The target is the large-subunit ribosomal protein L7AE from Bacillales incertae sedis, or possibly one domain of it. Its binding site combines a helical face with neighbouring strand and loop residues, offering hydrophobic side chains, exposed backbone and several charges. The binder is a nanobody, numbered sequentially along its chain rather than by an antibody scheme. All structures and changes in binding here are predictions, not measurements.

Target sequence: MAYDELRRASRRIVGAKAVRRALEAGGVRLVVVARDAEEHVIAPIVALARRTGVPIELVDSMVELGRASGIDVGASVVALPREEE

Starting nanobody: QVQLVESGGGLVQAGDSLRVSCAGSGFPFSLLDLGWFRQAPGKEREFVASITSDGIINYADSVRGRFTISRDNAESMMYLQMNSLKPEDTAVYYCAASINPGIKLGNLDLINYWGQGTQVTVSS

The two are predicted to dock like this:
């Protein structure tokens, strides 16, 4: 599910700081979180996504999330932006 | 892998109390909404109680005032204290967890993780 959406997306927002900024701006339609990421890294993101009504999907590992997002390193969190109307 | 394991079920008599527990592993419990569901033979699985990651609690009307849900995030445990048990409370009780809000009556599709269940039988 999440991996298919990540592969199809034309844009991806990678990393906790970038995802937090995007959630605050209100332009996110999905947050994907790696199950093996450290709690202190993902907890603020999960809390913000829940408060703003943005759905969250979990994936098994940071390594696979990074690979599915087109980067050479692992990713703790990735967001998909809303498409323009 | 996120795993949820229930325990504490058994056979009791009407009017008795029983406490069932749910042990979690594989993801921080503090980030999850948690709940109890139950399923009697021949019936659909139904909501019993929920407790959100920030501590907001809901009960099904049929158990309000008799059942108490709680959680211990440090130990990755959730509990259901069941008082004044009735024969109609007989069911398999399931622990449930969700990363998104919506562990409420009516939509089981929102649940990310289920335990295997523990049997509670209340005799007359």
């Amino acid at each position: 599910m999440a991996y298919d959406e990540l592969r199809r997306a034309s844009r991806r927002i990678v990393g906790a700081k970038a995802v937090r900024r995007a959630l605050e701006a209100g332009g996110v339609r999905l947050v994907v979180v790696a199950r093996d990421a450290e709690e202190h890294v993902i907890a603020p993101i999960v809390a913000l996504a829940r408060r703003t009504g943005v759905p969250i999907e979990l994936v098994d590992s940071m390594v696979e999330l990074g690979r599915a997002s087109g980067i050479d390193v692992g990713a703790s969190v990735v967001a998909l932006p809303r498409e323009e109307e | 892998q996120v795993q949820l394991v229930e325990s504490g079920g058994g056979l009791v008599q009407a009017g008795d109390s029983l406490r069932v527990s749910c042990a979690g592993s594989g993801f921080p419990f503090s980030l999850l909404d948690l709940g109890w569901f139950r399923q009697a033979p021949g019936k659909e699985r139904e909501f019993v109680a929920s407790i959100t990651s920030d501590g907001i609690i809901n009960y099904a009307d049929s158990v309000r005032g008799r059942f108490t849900i709680s959680r211990d995030n440090a130990e990755s445990m959730m509990y259901l204290q069941m008082n004044s048990l009735k024969p109609e409370d007989t069911a398999v009780y399931y622990c449930a967890a969700s990363i998104n809000p919506g562990i409420k009556l009516g939509n089981l599709d929102l649940i990310n993780y289920w335990g295997q269940g523990t049997q509670v039988t209340v005799s007359s």

On the target, E39, I42, A43, V46 and R50 are helical, I56 and L58 lie in strands, and R35, V54 and P55 lie in loops. The nanobody meets this site mainly through CDR1 and CDR3. Its S30 hydrogen-bonds to target E39, its D33 forms a salt bridge with target R50, and its framework V2 touches target R35. Every substitution below is in the nanobody, and each mutant is compared with the working design, the best one so far.

## Mutant 1: N100W

N100 in CDR3 lies against target I56 and hydrogen-bonds to its backbone. Tryptophan here brings a large predicted loss, and the mutant has no reliable docked position. A bulky ring probably cannot fit where the small amide meets the strand, or reproduce its hydrogen bond.

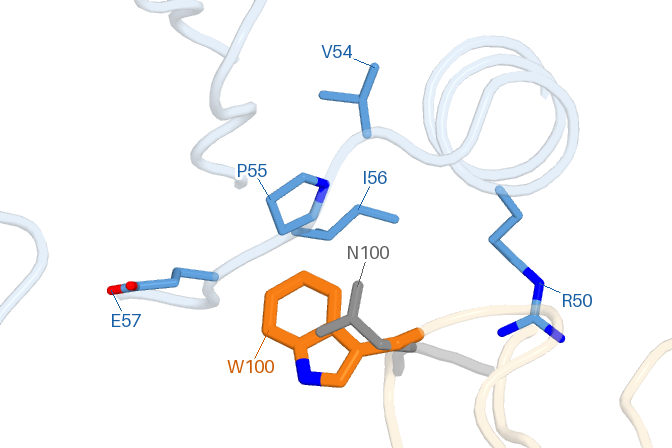
N100W laid onto the earlier pose near target R50 and V54 to E57, with the old side chain gray, the new one orange and target residues blue. Here and below, any dashes link polar atoms that lie close in one sampled model; the text counts only contacts that most of the models share.

## Mutant 2: I103M

I103, further along CDR3, has no lasting contact with the target. The mutant comes out ahead in the prediction, and I103M joins the working design. Methionine makes no steady contact either, so any benefit is presumably indirect, perhaps through the loop's shape.

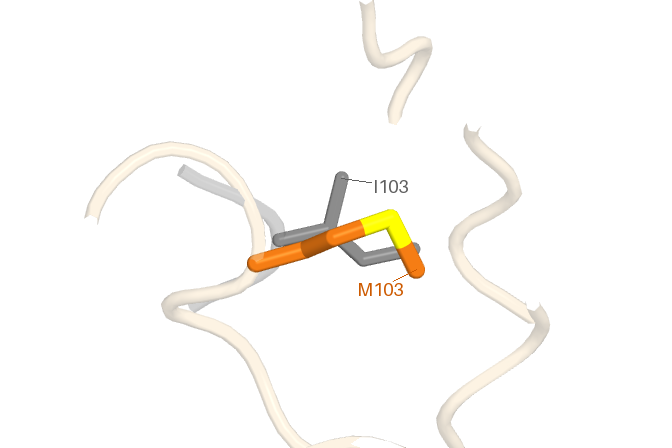
I103M, with no target residue close enough to draw.

## Mutant 3: S53A

S53 in CDR2 only grazes target R50. Predicted binding is essentially unchanged with alanine, and serine stays. The faint contact disappears, suggesting that it contributes little.

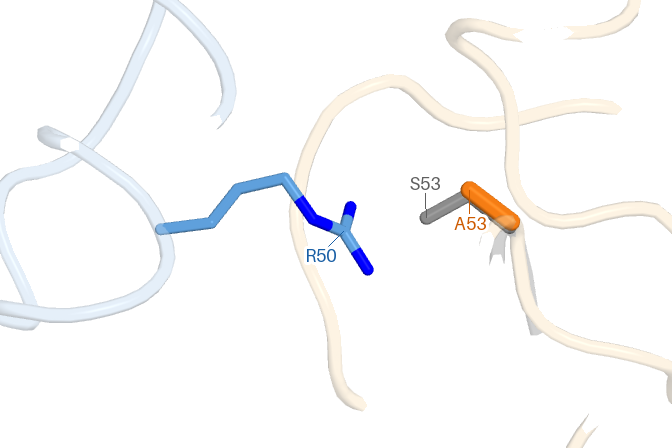
S53A beside target R50.

## Mutant 4: L31Y and P101W

L31 in CDR1 rests on target I42 and A43, while P101 in CDR3 leans on target R50. With both made aromatic, the nanobody is expected to be a much weaker binder. No convincing pose emerges. Crowding against the helix is plausible, but either substitution could be responsible.

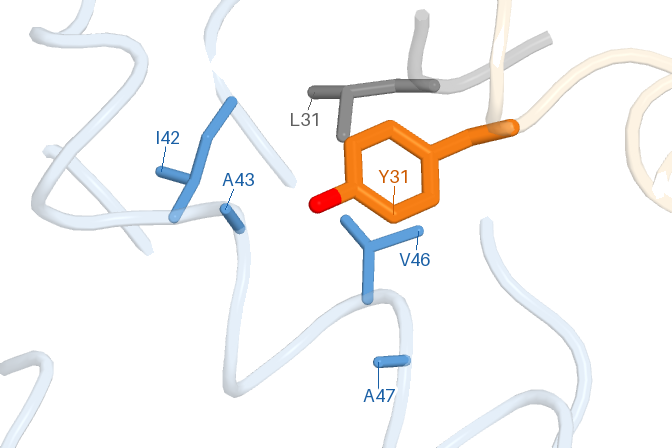
L31Y with target I42, A43, V46 and A47.

## Mutant 5: L105R and D109G

Neither L105 nor D109, both in CDR3, holds a steady contact with the target. The pair gives a predicted gain, and both are carried forward. The new residues also stay off the interface, so contacts do not explain the result. The loop becomes more positive and perhaps more flexible, but neither substitution can be credited alone.

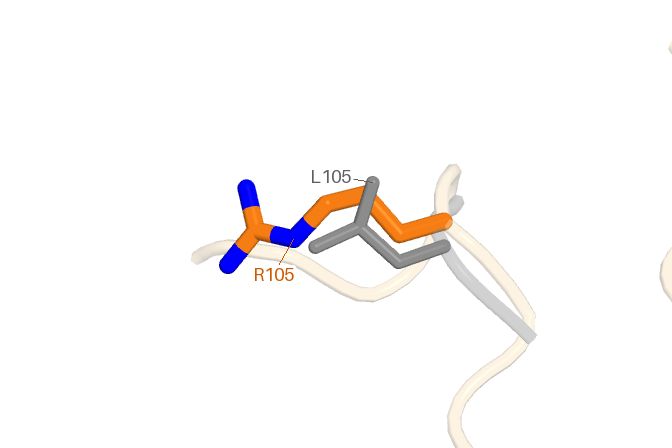
L105R, with no target residue within drawing range.

## Mutant 6: L31I and Y113V

L31 covers target I42 and A43. Y113 in CDR3, which initially also bonded to target R35, now just lies against target L58. This mutant is predicted to bind far worse. I31 keeps the helix contacts and adds V46, while V113 loses touch with the target. Either the lost packing or a poor fit of these beta-branched side chains could be at fault; an added contact does not guarantee a gain.

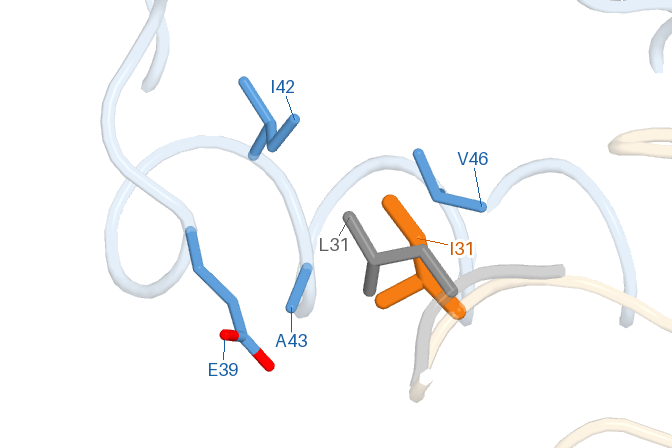
L31I facing target E39, I42, A43 and V46.

## Mutant 7: N58S

The nanobody's N58, in CDR2, has no regular partner on the target. Serine leaves the prediction about level and is not adopted. It makes no steady contact either, as expected of a polar swap outside the interface.

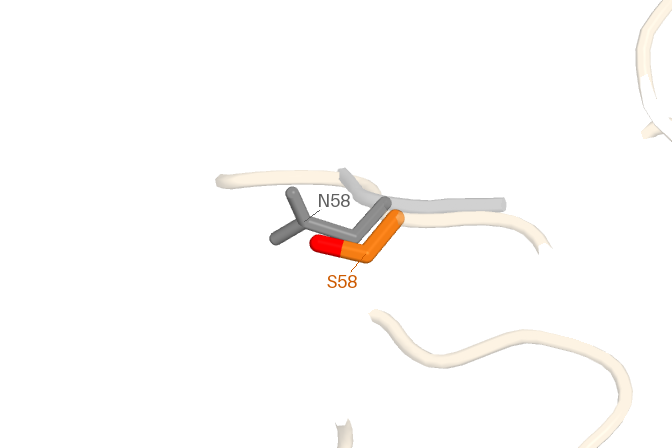
N58S, with no target residue near enough to show.

## Mutant 8: S53A and L110I

S53 brushes target R50, and L110 in CDR3 has no stable target contact. Together the substitutions make no appreciable predicted difference, so neither is kept. A53 still skims R50 this time, and I110 stays off the target. Both positions appear to tolerate conservative changes.

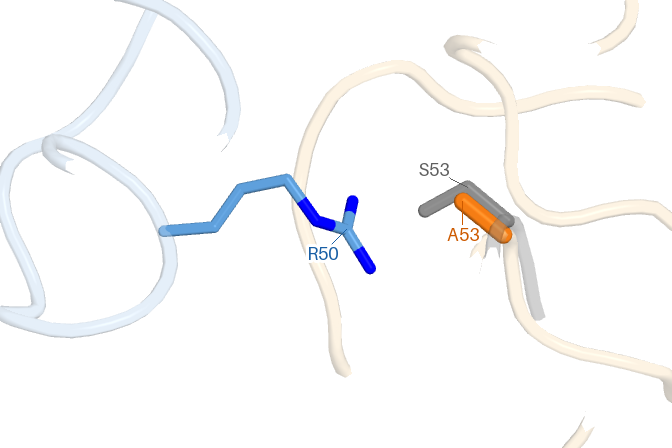
S53A next to target R50 in the double mutant.

## Mutant 9: S53W and N100F

S53 sits at the fringe of target R50, while N100 bonds to the backbone of target I56. The mutant falls far behind in the prediction and finds no dependable binding position. Phenylalanine cannot make the side-chain hydrogen bond, so the result echoes N100W, although the bulk of W53 may also contribute.

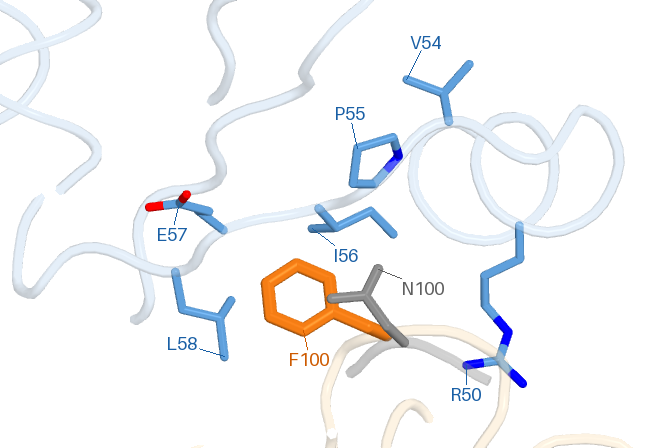
N100F overlaid on the earlier pose, with target R50 and V54 to L58.

## Mutant 10: L31K and Y113V

L31 contacts target I42 and A43, and Y113 contacts target L58. Replacing both produces a large predicted loss, with no trustworthy pose. Lysine would bring a charge onto a hydrophobic patch, a likely penalty. However, Y113V is shared with mutant 6, so the blame cannot be assigned to position 31.

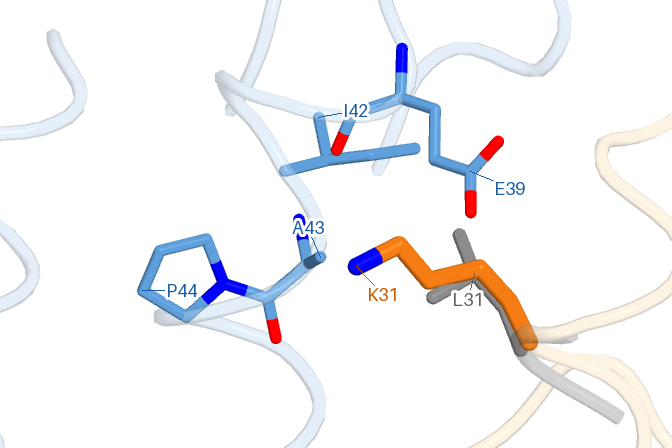
L31K superimposed on the earlier pose, near target E39, I42, A43 and P44.

## Mutant 11: I99L

I99 in CDR3 nestles among target V46, I56 and L58, and its backbone hydrogen-bonds to target R50. With leucine, the design is expected to be a far weaker binder. The hydrogen bond and strand contacts survive, but V46 is no longer reached, and nanobody V2 leaves target R35. The two side chains are isomers, so shape seems to matter here: isoleucine's branching may let it span helix and strands.

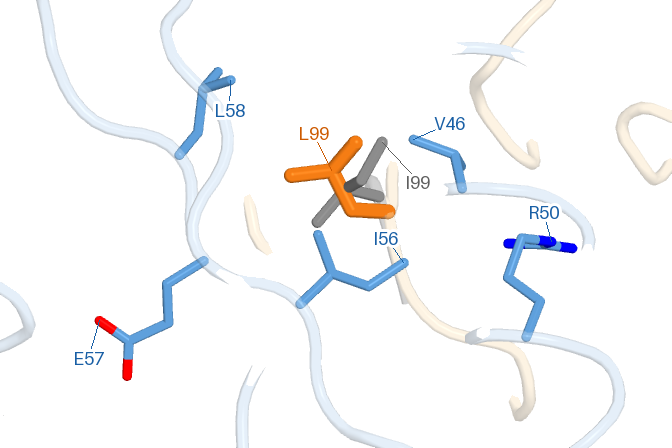
I99L among target V46, R50, I56, E57 and L58.

## Mutant 12: P101W

P101, this time changed alone, lies against target R50. The predicted loss is large. W101 still touches R50 and hydrogen-bonds to its backbone, and nanobody L31 gains a backbone hydrogen bond to R50 too. Across the site, though, V2 and F27 both lose target R35. The ring may tilt the nanobody, or the loop may need proline's rigidity. This substitution could account for mutant 4 without any help from L31Y.

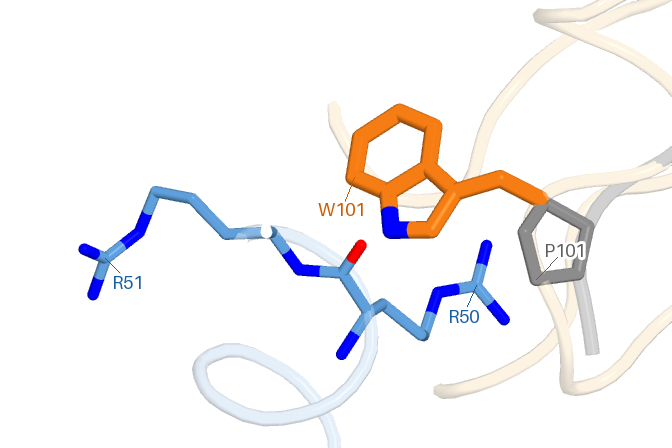
P101W beside target R50 and R51.

## Mutant 13: F27I

F27 in CDR1 touches target R35, I42 and L58. Isoleucine is predicted to bind about equally well and is not taken up. It retains R35 and L58 but gives up I42, while nanobody L31 picks up target V46. A smaller hydrophobic residue apparently suffices here.

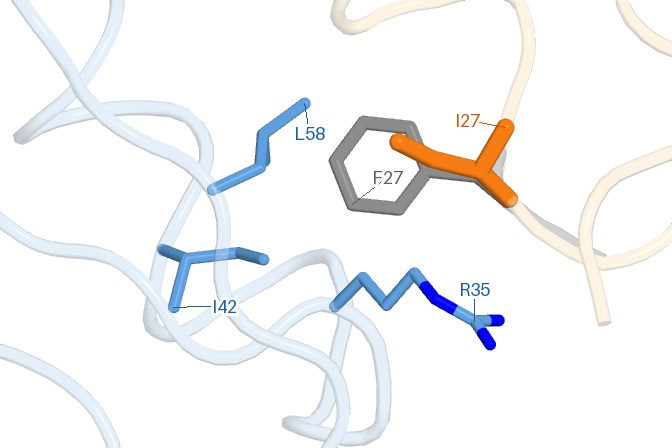
F27I with target R35, I42 and L58.

## Mutant 14: G26S

G26 in CDR1 makes only glancing contact with target R35. The serine mutant comes out behind in the prediction. S26 has no steady contact, and nanobody V2 also loses R35. Glycine may allow a backbone conformation that serine disfavors.

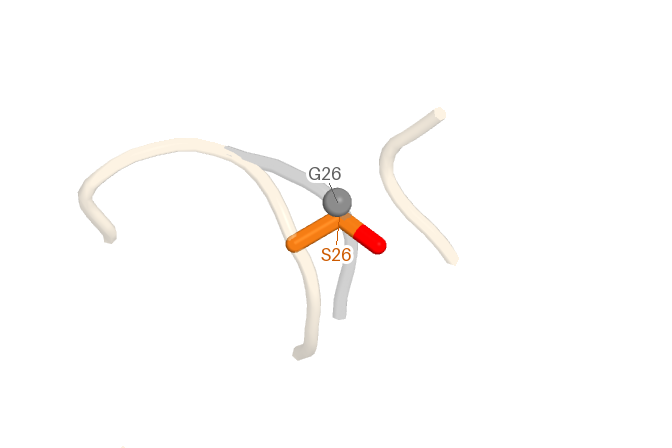
G26S, with no target residue close enough to appear.

## Mutant 15: I99T

I99 bridges target V46, I56 and L58 while its backbone bonds to R50. Threonine is predicted to bind much worse, and no credible pose is found. It keeps the beta branch but is shorter and polar, which probably suits this hydrophobic cluster poorly. Taken with I99L, this suggests that both shape and nonpolar bulk are needed.

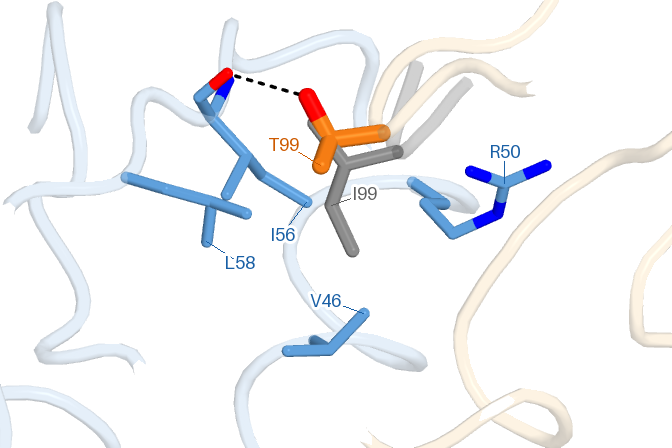
I99T with target V46, R50, I56 and L58.

## Mutant 16: P28M

P28 in CDR1 sits against target E39. Methionine results in a predicted loss. The pose shifts, placing M28 on target I42, A43 and V46, and nanobody Q1 and F27 gain backbone hydrogen bonds to E39. Meanwhile V2 and F27 lose target R35, and F27 loses I42. The longer side chain seems to claim the hydrophobic patch at the expense of a better overall fit.

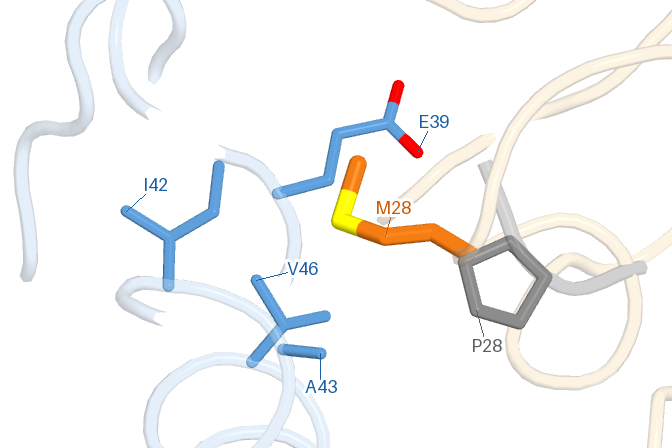
P28M near target E39, I42, A43 and V46, with the old binder laid onto the new pose.

## Mutant 17: Y113S

Y113 rests on target L58. Shrinking it to serine leaves predicted binding much the same, and tyrosine is retained. S113 makes no steady contact, and nanobody V2 loses target R35, so neither contact looks essential in this design. Lost L58 packing alone is therefore unlikely to explain mutants 6 and 10; the cause may be valine specifically or the changes at L31.

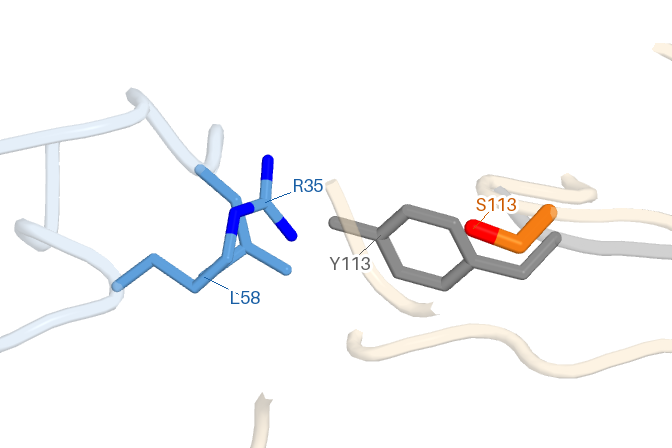
Y113S near target R35 and L58.

## Mutant 18: L32F

L32 in CDR1 has no persistent target contact. With phenylalanine, the nanobody is expected to be a stronger binder, and L32F enters the working design. The ring reaches target L58, as nanobody N112 now does, and P28 meets target R35. F27 withdraws from target I42 and L58. The larger side chain probably covers L58 more effectively, taking over part of F27's role.

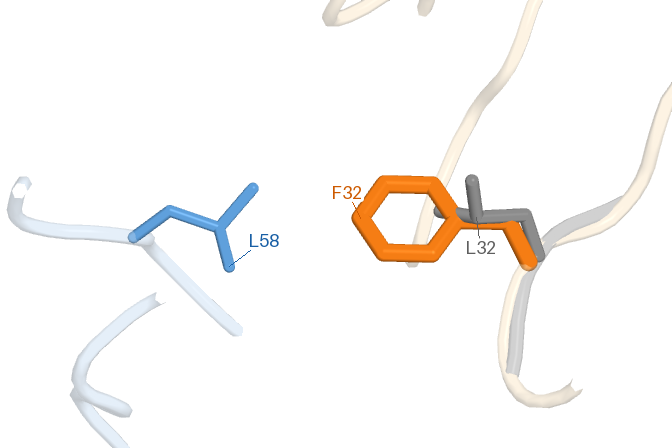
L32F against target L58.

## Mutant 19: Y113L

Y113 still contacts target L58, now alongside F32. The leucine mutant is predicted to bind worse. L113 does not hold on to the target, and target R35 loses both a hydrogen bond to the nanobody's G26 backbone and its contact with P28. Since serine was tolerated before L32F, either branched side chains fit poorly here or tyrosine matters more in the rearranged interface.

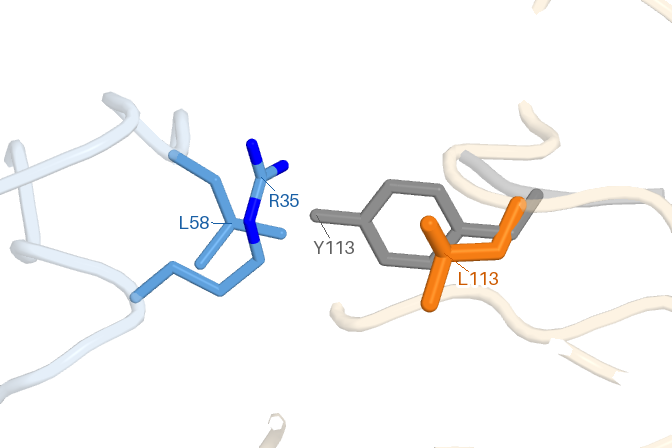
Y113L with target R35 and L58.

## The resulting design

The best design is mutant 18, carrying L32F, I103M, L105R and D109G. It has a confidently modelled interface and is predicted to bind far better than the starting nanobody. Of its new residues, only F32 steadily touches the target.

Final sequence: QVQLVESGGGLVQAGDSLRVSCAGSGFPFSLFDLGWFRQAPGKEREFVASITSDGIINYADSVRGRFTISRDNAESMMYLQMNSLKPEDTAVYYCAASINPGMKRGNLGLINYWGQGTQVTVSS

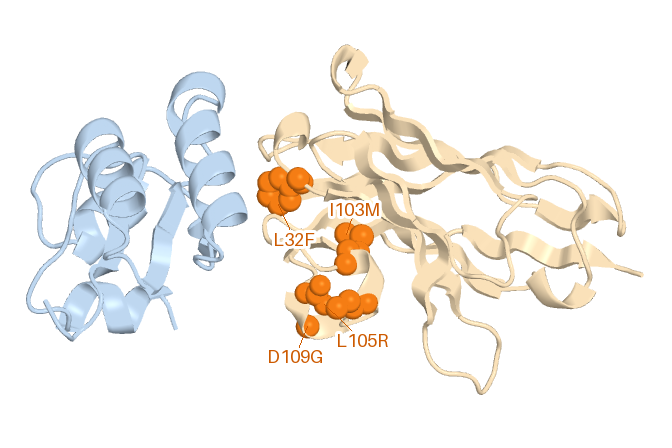
The final complex, with the target pale blue, the nanobody pale orange and side chains that differ from the start as orange spheres.

## What this target wants

The predictions favor closely fitted hydrophobic cover for the target's helix and strands. Nanobody position 99 is best served by isoleucine, spanning target V46, I56 and L58, and position 32 by phenylalanine over L58. Leucine at 31 covers target I42 and A43, though its replacements were never tested alone.

Around this core, the favored design keeps a small polar N100 bonded to the target's I56 backbone, and a compact P101 against target R50. D33 pairs with R50 and S30 with target E39, both untested by substitution. Near target R35, the predictions favor glycine at 26, proline at 28 and a hydrophobic residue at 27, with tyrosine nearby at 113.

The changes to avoid are large aromatics at 100 or 101, leucine or threonine at 99, serine at 26, methionine at 28 and, with F32 present, leucine at 113. Positions 53, 58 and 110 tolerate modest changes, while CDR3 residues off the interface can yield predicted gains that contacts alone do not explain.